User: The target is a DUF4440 domain-containing protein from Pseudomonadota: MTTQKDIMELERRFWQAMVDMDVDTAISLLDRDSVSVSGGGIHAFTPDEYKAMALAGDGRITAFEFSDERVIFPTPDVAVASYRADQSFTVGGERHDMVVYDTTTWVRKNGAWVASAHTETPRQPAS

The starting binder is a nanobody: EVQVVESGGGLVQPGGSLRLSCAASGFPPGSYIFAIGWYRQAPGNQHERVAIIKLDGSTKYPDSVKGRFTISRDNAKNTGYLQMNSLKSEDTAVYYCATVLIDLGLIIDSYWGQGTQVTVSS

Modelled complex:
């Protein structure tokens, strides 16, 4: 039986793979066709496209911490994880901090969980 | 392909003002600009960051320009601006805009424009 803790461990495994620059682990957790949604729109992608983008960039996430974690299971084979992530990253030799509010839809296929959809909402300025 | 284009450079007398613009386009769907930075380079020197603005509105300036330069951004237009006041001869340089793009939860890279010349002389 898959629990909220199990799903959040998959999420941490993906984020840790980004920190470690372990692209093979990251793509092993992706569905064959996935979508990413942010304020810039919708980006449909495959594991090969994710790998190409991850290897091309100079940026890297160096640390993260999840909070406000919630997981719902619309069916036993579908999980929607939501969380706040406080992350640090470097790009162009410069360090930055960022807060995002993200979701990931995990789907169980052939006994393995894969990420099929992801949303990312950066924390906005107070208005 | 992502394009970053600076404009607004030119020749100005000491004590004068210029407003630089940075227009960014060609982003993959689903991507967004986390940060816009202005950098300058005089001959024989490395790039110096003179302003940066993040998506949350926070800004940073080095002491050499603080109080004289102001960065802003218009997220709806993917455009950044650098207002430069009380210009000095030491501000003479090529000014570059750089954007930090995020897509798929990845920090993709900094995308740089070709630069715009600012010359402060009598």
């Amino acid at each position: 039986m898959t629990t909220q803790k199990d799903i959040m461990e998959l999420e941490r495994r993906f984020w840790q793979a980004m920190v470690d620059m372990d692209v093979d682990t990251a793509i092993s957790l992706l569905d064959r066709d996935s979508v990413s949604v942010s304020g810039g729109g919708i980006h449909a992608f495959t594991p090969d496209e994710y790998k190409a983008m991850a290897l091309a960039g100079d940026g890297r996430i160096t640390a993260f911490e999840f909070s406000d974690e919630r997981v719902i299971f619309p069916t036993p084979d579908v999980a929607v994880a939501s969380y706040r992530a406080d992350q640090s990253f470097t790009v162009g030799g410069e360090r930055h901090d960022m807060v995002v509010y993200d979701t990931t839809t995990w789907v169980r296929k052939n006994g393995a969980w894969v990420a099929s959809a992801h949303t990312e909402t950066p924390r906005q300025p107070a208005s | 392909e992502v394009q970053v284009v600076e404009s607004g450079g030119g020749l100005v007398q000491p004590g004068g003002s210029l407003r630089l613009s940075c227009a960014a386009s060609g982003f993959p769907p689903g991507s967004y600009i986390f940060a816009i930075g202005w950098y300058r380079q005089a001959p024989g020197n490395q790039h110096e960051r003179v302003a940066i603005i993040k998506l949350d509105g926070s800004t940073k300036y080095p002491d050499s320009v603080k109080g004289r330069f102001t960065i802003s951004r218009d997220n709806a237009k993917n455009t950044g601006y650098l207002q430069m006041n009380s210009l000095k001869s030491e501000d003479t340089a090529v000014y570059y805009c750089a954007t930090v793009l995020i897509d798929l939860g990845l920090i993709i890279d900094s995308y740089w424009g070709q630069g715009t010349q600012v010359t402060v002389s009598s």

Where does it sit?

Expert: It covers a largely hydrophobic site that includes the target's helical Tyr50 and Met53 and its strand residues Phe89, Val91 and Met98, along with acidic Asp58, Glu94 and Glu120. All structures and outcomes here are computed, not measured. Numbering is sequential along each chain, with no antibody scheme.

User: If leucine 106 to isoleucine were the binder's only mutation, would binding remain the same?

Expert: Yes, predicted binding is about the same. This CDR3 residue keeps target Tyr50 and trades Met53 and Ala54 for Phe14, Met18 and Ile61, apparently an even hydrophobic exchange. The starting design remains the parent, the best so far.

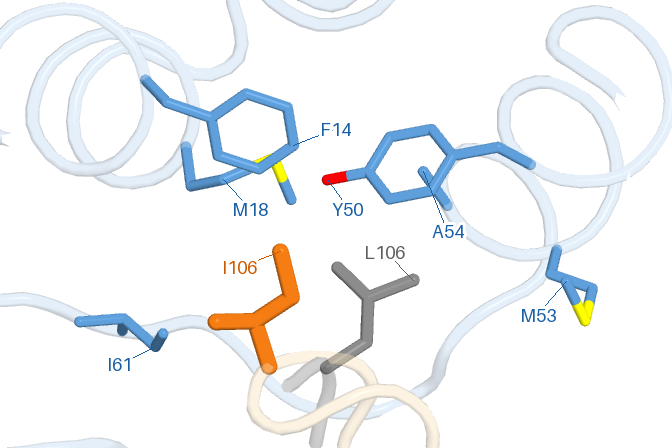
Leucine 106 (gray) to isoleucine (orange) is shown with target Phe14, Tyr50 and Met53 (blue). These views use one predicted model apiece and draw its polar contacts as dashes; the text goes by what most predictions agree on, which may be fewer bonds.

User: Do glycine 30 to isoleucine and isoleucine 107 to threonine together gain affinity?

Expert: No, they reduce predicted affinity. In CDR1, Ile30 touches target His43 but loses glycine's backbone hydrogen bonds to Ser38 and Gly40. In CDR3, polar Thr107 leaves target Gly59, Ile61, Phe89 and Val91 for Met53 and Gly57. Either loss could be responsible.

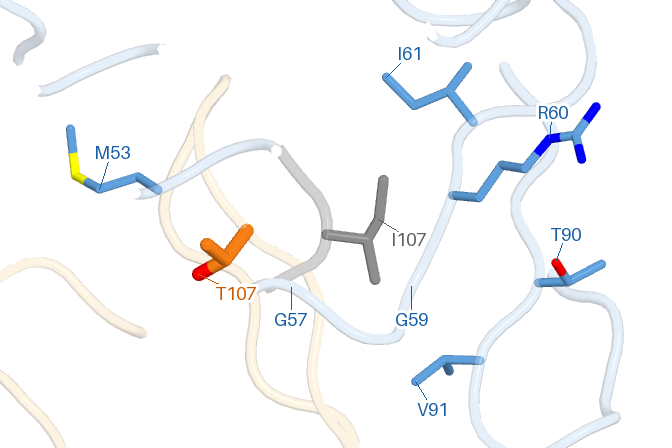
Isoleucine 107 to threonine is shown with target Met53, Gly57 and Ile61.

User: Are tyrosine 32 to glutamine and isoleucine 107 to glutamine expected to enhance or reduce affinity?

Expert: The pair is expected to do neither, so the parent stays. CDR1's Gln32 meets target Gly39 instead of Ser38, Met98, Glu120 and Pro122, while Gln107 finds no lasting partner. The contacts don't explain why this costs so little.

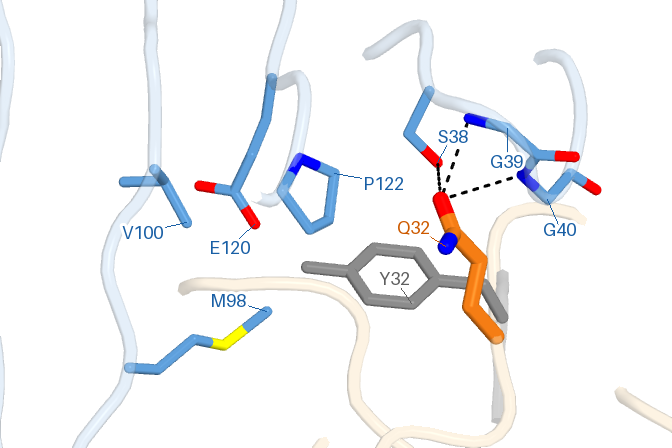
Tyrosine 32 to glutamine is shown with target Gly39, Met98 and Glu120.

User: Do valine 100 to isoleucine and isoleucine 107 to leucine improve recognition?

Expert: Yes, predicted recognition improves, and this mutant becomes the parent. In CDR3, the larger Ile100 reaches target Phe89 and His96 as well as Val91. Leu107 leaves the target's strands for helical Tyr50, Met53 and Ala54. Fuller hydrophobic coverage may help, though neither mutation can be credited alone.

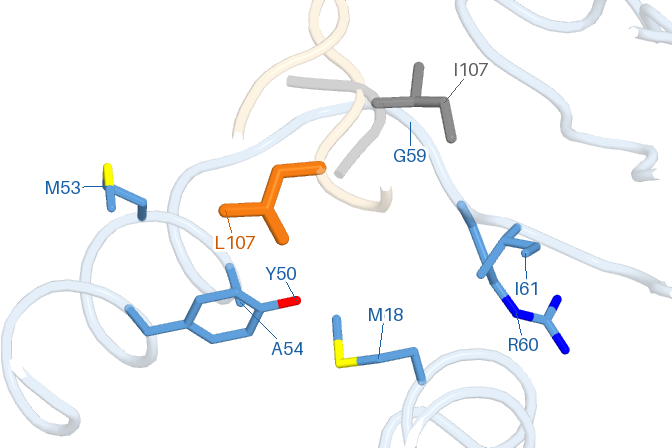
Isoleucine 107 to leucine is shown with target Tyr50, Met53 and Ala54.

User: With aspartate 109 to asparagine as the only difference, would binding remain the same?

Expert: No, it is predicted to increase, and Asn109 is carried forward. This CDR3 residue loses contact with target Gly57 but keeps its hydrogen bond to the backbone of Asp58. The neutral amide probably relieves repulsion between neighboring negative charges.

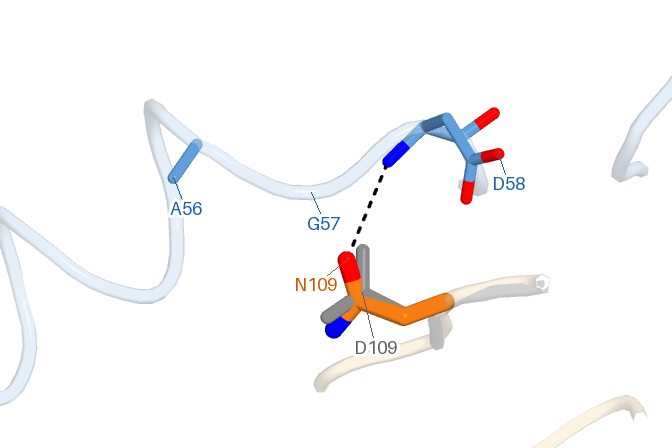
Aspartate 109 to asparagine is shown with target Gly57 and Asp58.

User: Is phenylalanine 34 to lysine a gain-of-affinity mutation?

Expert: No, predicted affinity falls sharply. The CDR1 ring lies against target Phe89, His96 and Met98. Lysine loses His96, adding a hydrogen bond to target Gln87 and a salt bridge to Glu120. These apparently cannot repay removing the ring and placing a charge among hydrophobic groups.

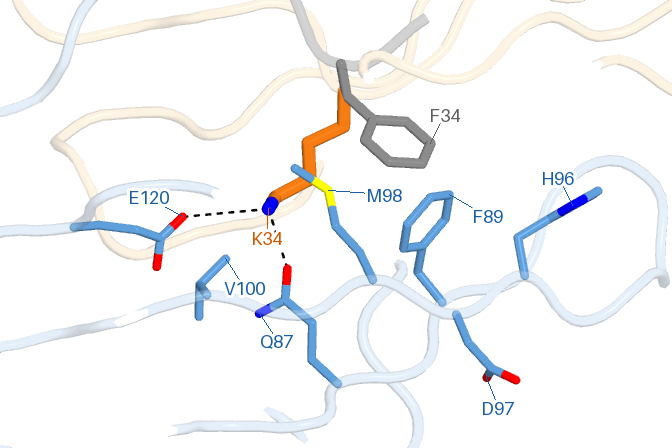
Phenylalanine 34 to lysine is shown with target Gln87, Phe89 and Glu120.

User: Should leucine 55 to isoleucine with serine 110 to glutamine enhance or reduce affinity?

Expert: They are expected to enhance it, and both join the parent. CDR2's Ile55 still touches target Pro122. CDR3's Gln110 keeps a backbone hydrogen bond to target Asp58 and exchanges serine's side-chain bond for contact with Val91. Its longer reach may contribute, but this mutant cannot separate the two mutations.

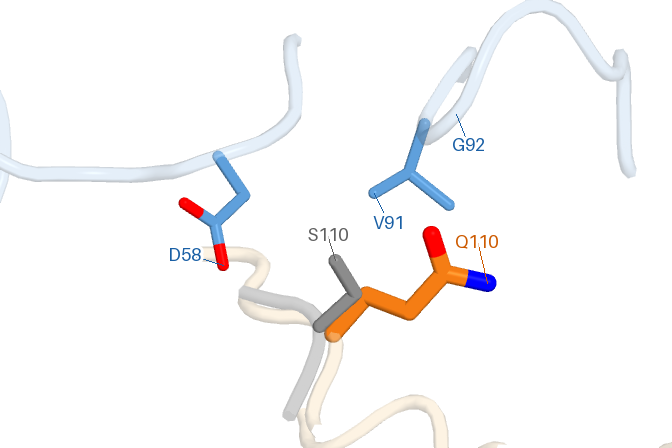
Serine 110 to glutamine is shown with target Asp58 and Val91.

User: Does serine 31 to lysine improve recognition?

Expert: No, modelled recognition is essentially unaffected, so serine stays. This CDR1 residue only grazes target Ser38 and Gly40, and lysine just brushes Gly40, suggesting that the side chain contributes little.

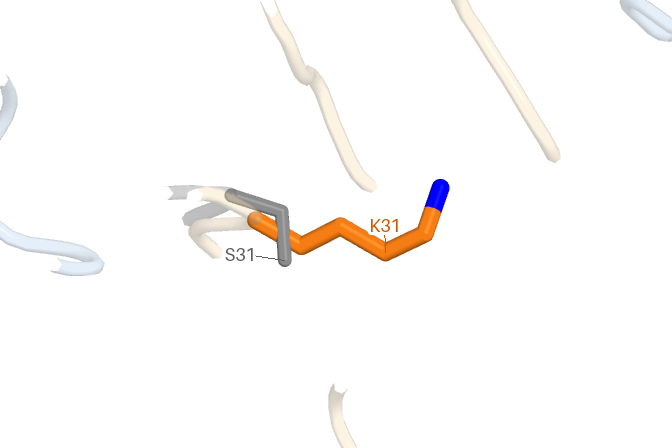
Serine 31 to lysine is shown with no target residue near enough to draw.

User: Would binding stay the same with only isoleucine 52 to valine?

Expert: No, it is predicted to decrease. The shorter CDR2 side chain loses a faint contact with target His96, and the binder's framework Arg49 stops resting against target Glu94. Such small changes explain the decline only weakly.

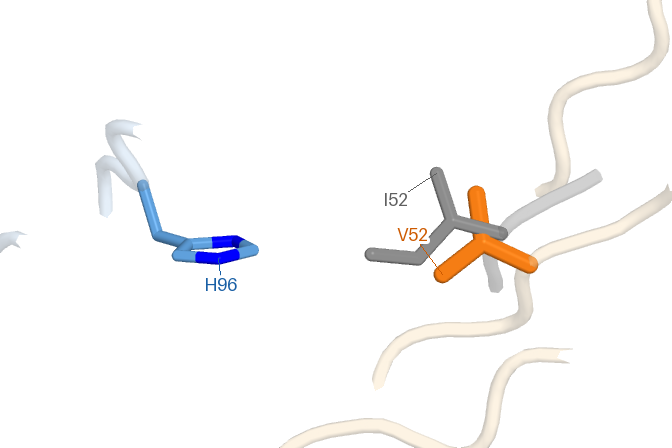
Isoleucine 52 to valine is shown with target His96.

User: Does lysine 54 to histidine bring a gain in affinity?

Expert: No, predicted affinity is about unchanged, and lysine stays. Its hydrogen bond from CDR2 to the backbone of target Asp97 gives way to glancing contact with His96 and Asp97, so that bond seems dispensable.

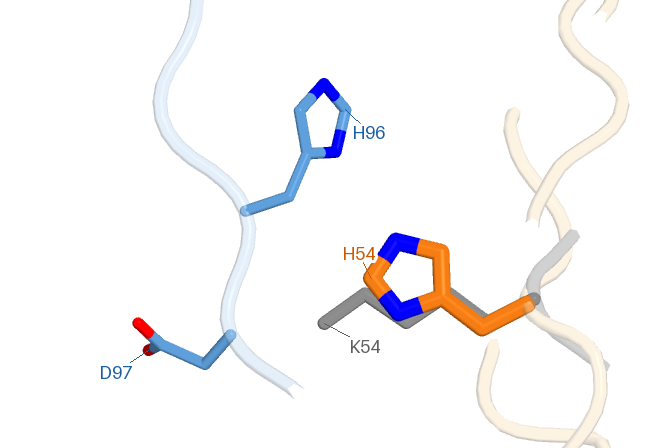
Lysine 54 to histidine is shown with target His96 and Asp97.

User: Is leucine 106 to histidine expected to be affinity-enhancing or affinity-reducing?

Expert: It is expected to be neither, so leucine stays. In this parent, Leu106 nestles against target Phe14, Trp15 and Met18. Histidine keeps these, adding Ile61 and a hydrogen bond to Trp15. The cost of burying a polar ring may offset those gains.

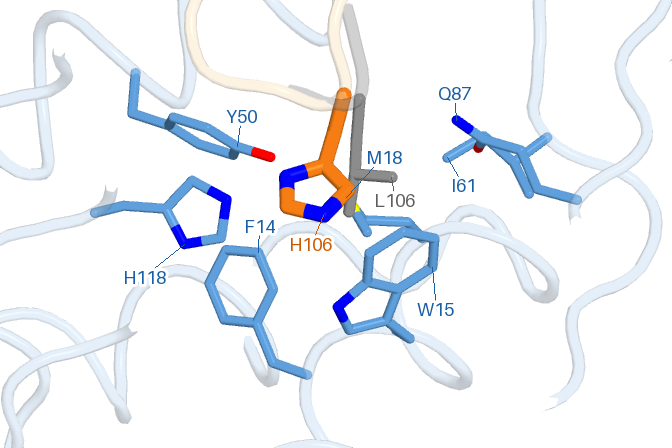
Leucine 106 to histidine is shown with target Phe14, Trp15 and Met18.

User: Do glycine 30 to serine and glutamine 110 to serine confer better recognition?

Expert: No, predicted recognition worsens. Ser30 gains contact with target Ser36 and a hydrogen bond to His43 but loses the backbone bond to Gly40. Ser110 regains its side-chain bond to target Asp58 and gives up Val91. Either mutation could account for the decline.

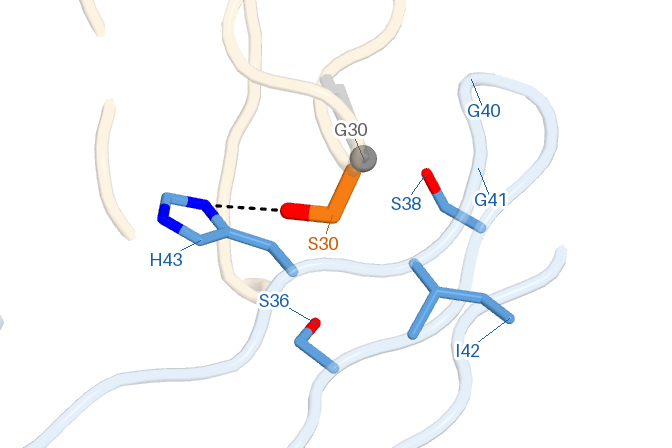
Glycine 30 to serine is shown with target Ser36, Gly40 and His43.

User: If tyrosine 32 to arginine were the only difference, would binding hold steady?

Expert: No, predicted binding drops greatly. Arginine forms a salt bridge with target Glu120 and a hydrogen bond to Ser38, but abandons Met98 and Pro122. Since glutamine was tolerated in an earlier pair, the long, charged replacement may matter more than the missing ring.

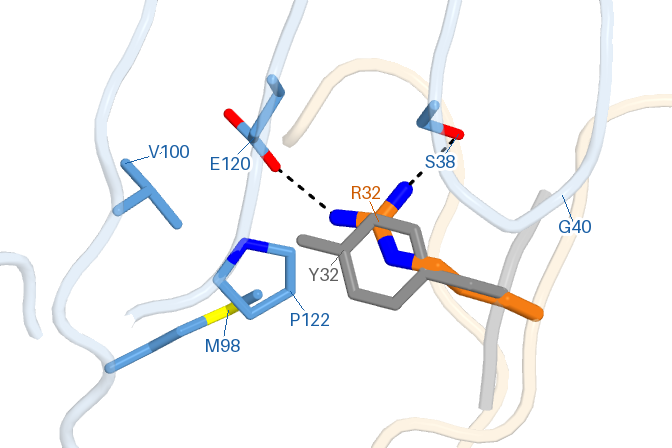
Tyrosine 32 to arginine is shown with target Ser38, Glu120 and Pro122.

User: Are aspartate 56 to threonine and glycine 105 to tyrosine a gain-of-affinity pair?

Expert: No, they lower predicted affinity. CDR2's Thr56 trades a salt bridge with target Arg123 for contact with Pro125. In CDR3, where glycine hardly met the target, tyrosine reaches target Glu11, Phe14, Leu30, Tyr50, Thr104 and His118. The lost bridge or crowding by the ring could outweigh these contacts.

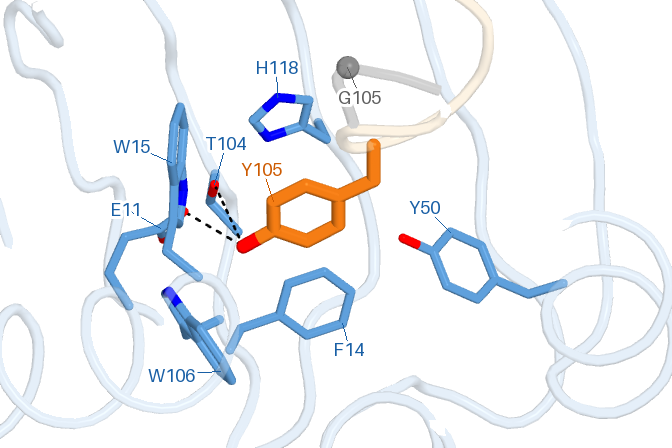
Glycine 105 to tyrosine is shown with target Glu11, Phe14 and Tyr50.

User: Should lysine 54 to serine with aspartate 103 to tryptophan raise or lower affinity?

Expert: They are expected to lower it. Ser54 loses the bond to target Asp97. CDR3's Trp103 leans on target His43 and Met53 but lacks aspartate's hydrogen bond to His43. That polar link may matter, though neither mutation is isolated.

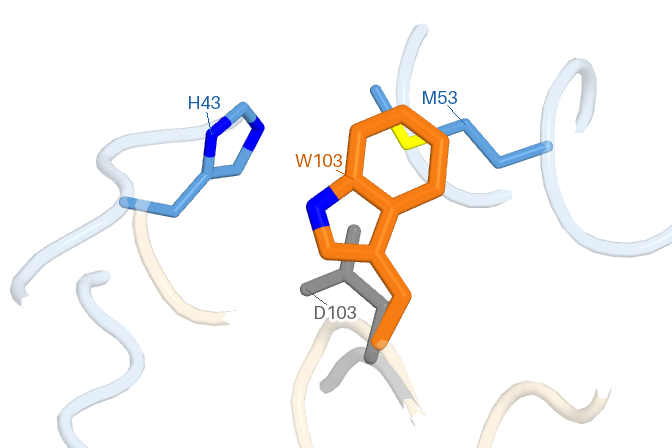
Aspartate 103 to tryptophan is shown with target His43 and Met53.

User: Do tyrosine 32 to histidine and lysine 54 to serine improve recognition?

Expert: No, modelled recognition worsens. The smaller His32 keeps target Pro122 but loses Ser38, Met98 and Glu120, while Ser54 again has no stable partner. Because Ser54 appears in both this mutant and the previous one, it cannot be assumed harmless.

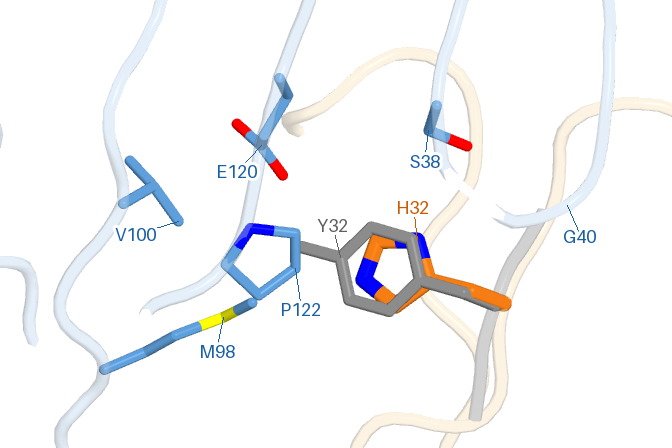
Tyrosine 32 to histidine is shown with target Met98, Glu120 and Pro122.

User: Would phenylalanine 34 to isoleucine alone leave binding the same?

Expert: No, it is predicted to weaken. Isoleucine retains target Met98 but misses Phe89 and His96. Hydrophobicity alone seems insufficient here, where a broad aromatic ring can meet the target's own rings.

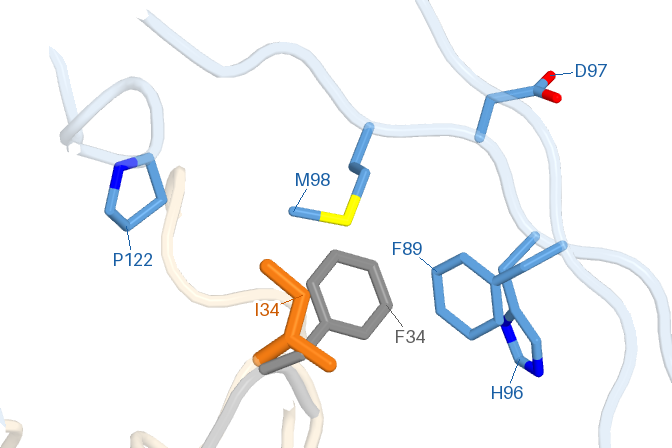
Phenylalanine 34 to isoleucine is shown with target Phe89, His96 and Met98.

User: Is lysine 54 to asparagine a gain-of-affinity mutation?

Expert: No, predicted affinity hardly changes, and the parent stays. Asparagine only skims target Asp97, again suggesting that lysine's hydrogen bond adds little.

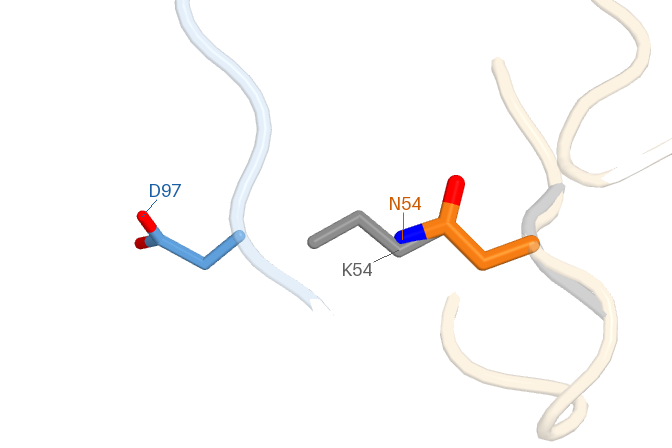
Lysine 54 to asparagine is shown with target Asp97.

User: Which design is best overall?

Expert: The parent carrying Ile55, Ile100, Leu107, Asn109 and Gln110, which is predicted to bind far better than the start: EVQVVESGGGLVQPGGSLRLSCAASGFPPGSYIFAIGWYRQAPGNQHERVAIIKIDGSTKYPDSVKGRFTISRDNAKNTGYLQMNSLKSEDTAVYYCATILIDLGLLINQYWGQGTQVTVSS

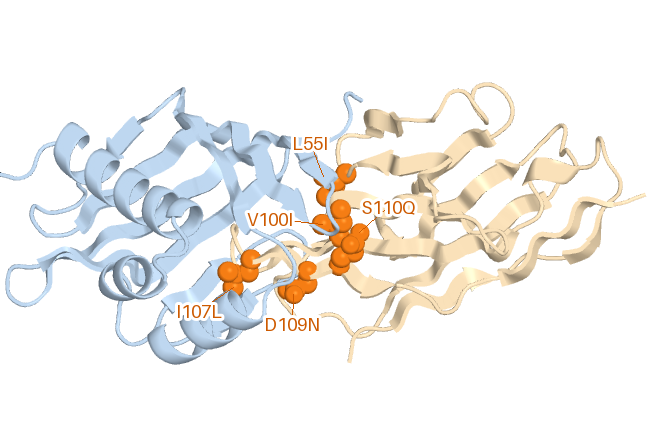
The final complex shows the target in pale blue, the binder in pale orange and the mutated side chains as orange spheres.

User: What does this target want from a binder?

Expert: The predictions favor an aromatic binder residue at 34, against target Phe89, His96 and Met98, and support keeping binder Tyr32 beside target Glu120. Aliphatic CDR3 residues supply much of the remaining contact: Ile100, Ile102 and Ile108 meet the target's strands, while Leu104, Leu106 and Leu107 meet its helices. Near target Asp58, neutral binder Asn109 is preferred to an acid, and Gln110 is favored together with Ile55.

The predictions also support retaining binder Ile52 and, less certainly because they changed only in pairs, Gly30, Asp56, Asp103 and Gly105. Binder positions 31, 54 and 106 tolerate some variation. Above all, the predictions favor avoiding lysine at 34 and arginine at 32, even though each offers a salt bridge to the target.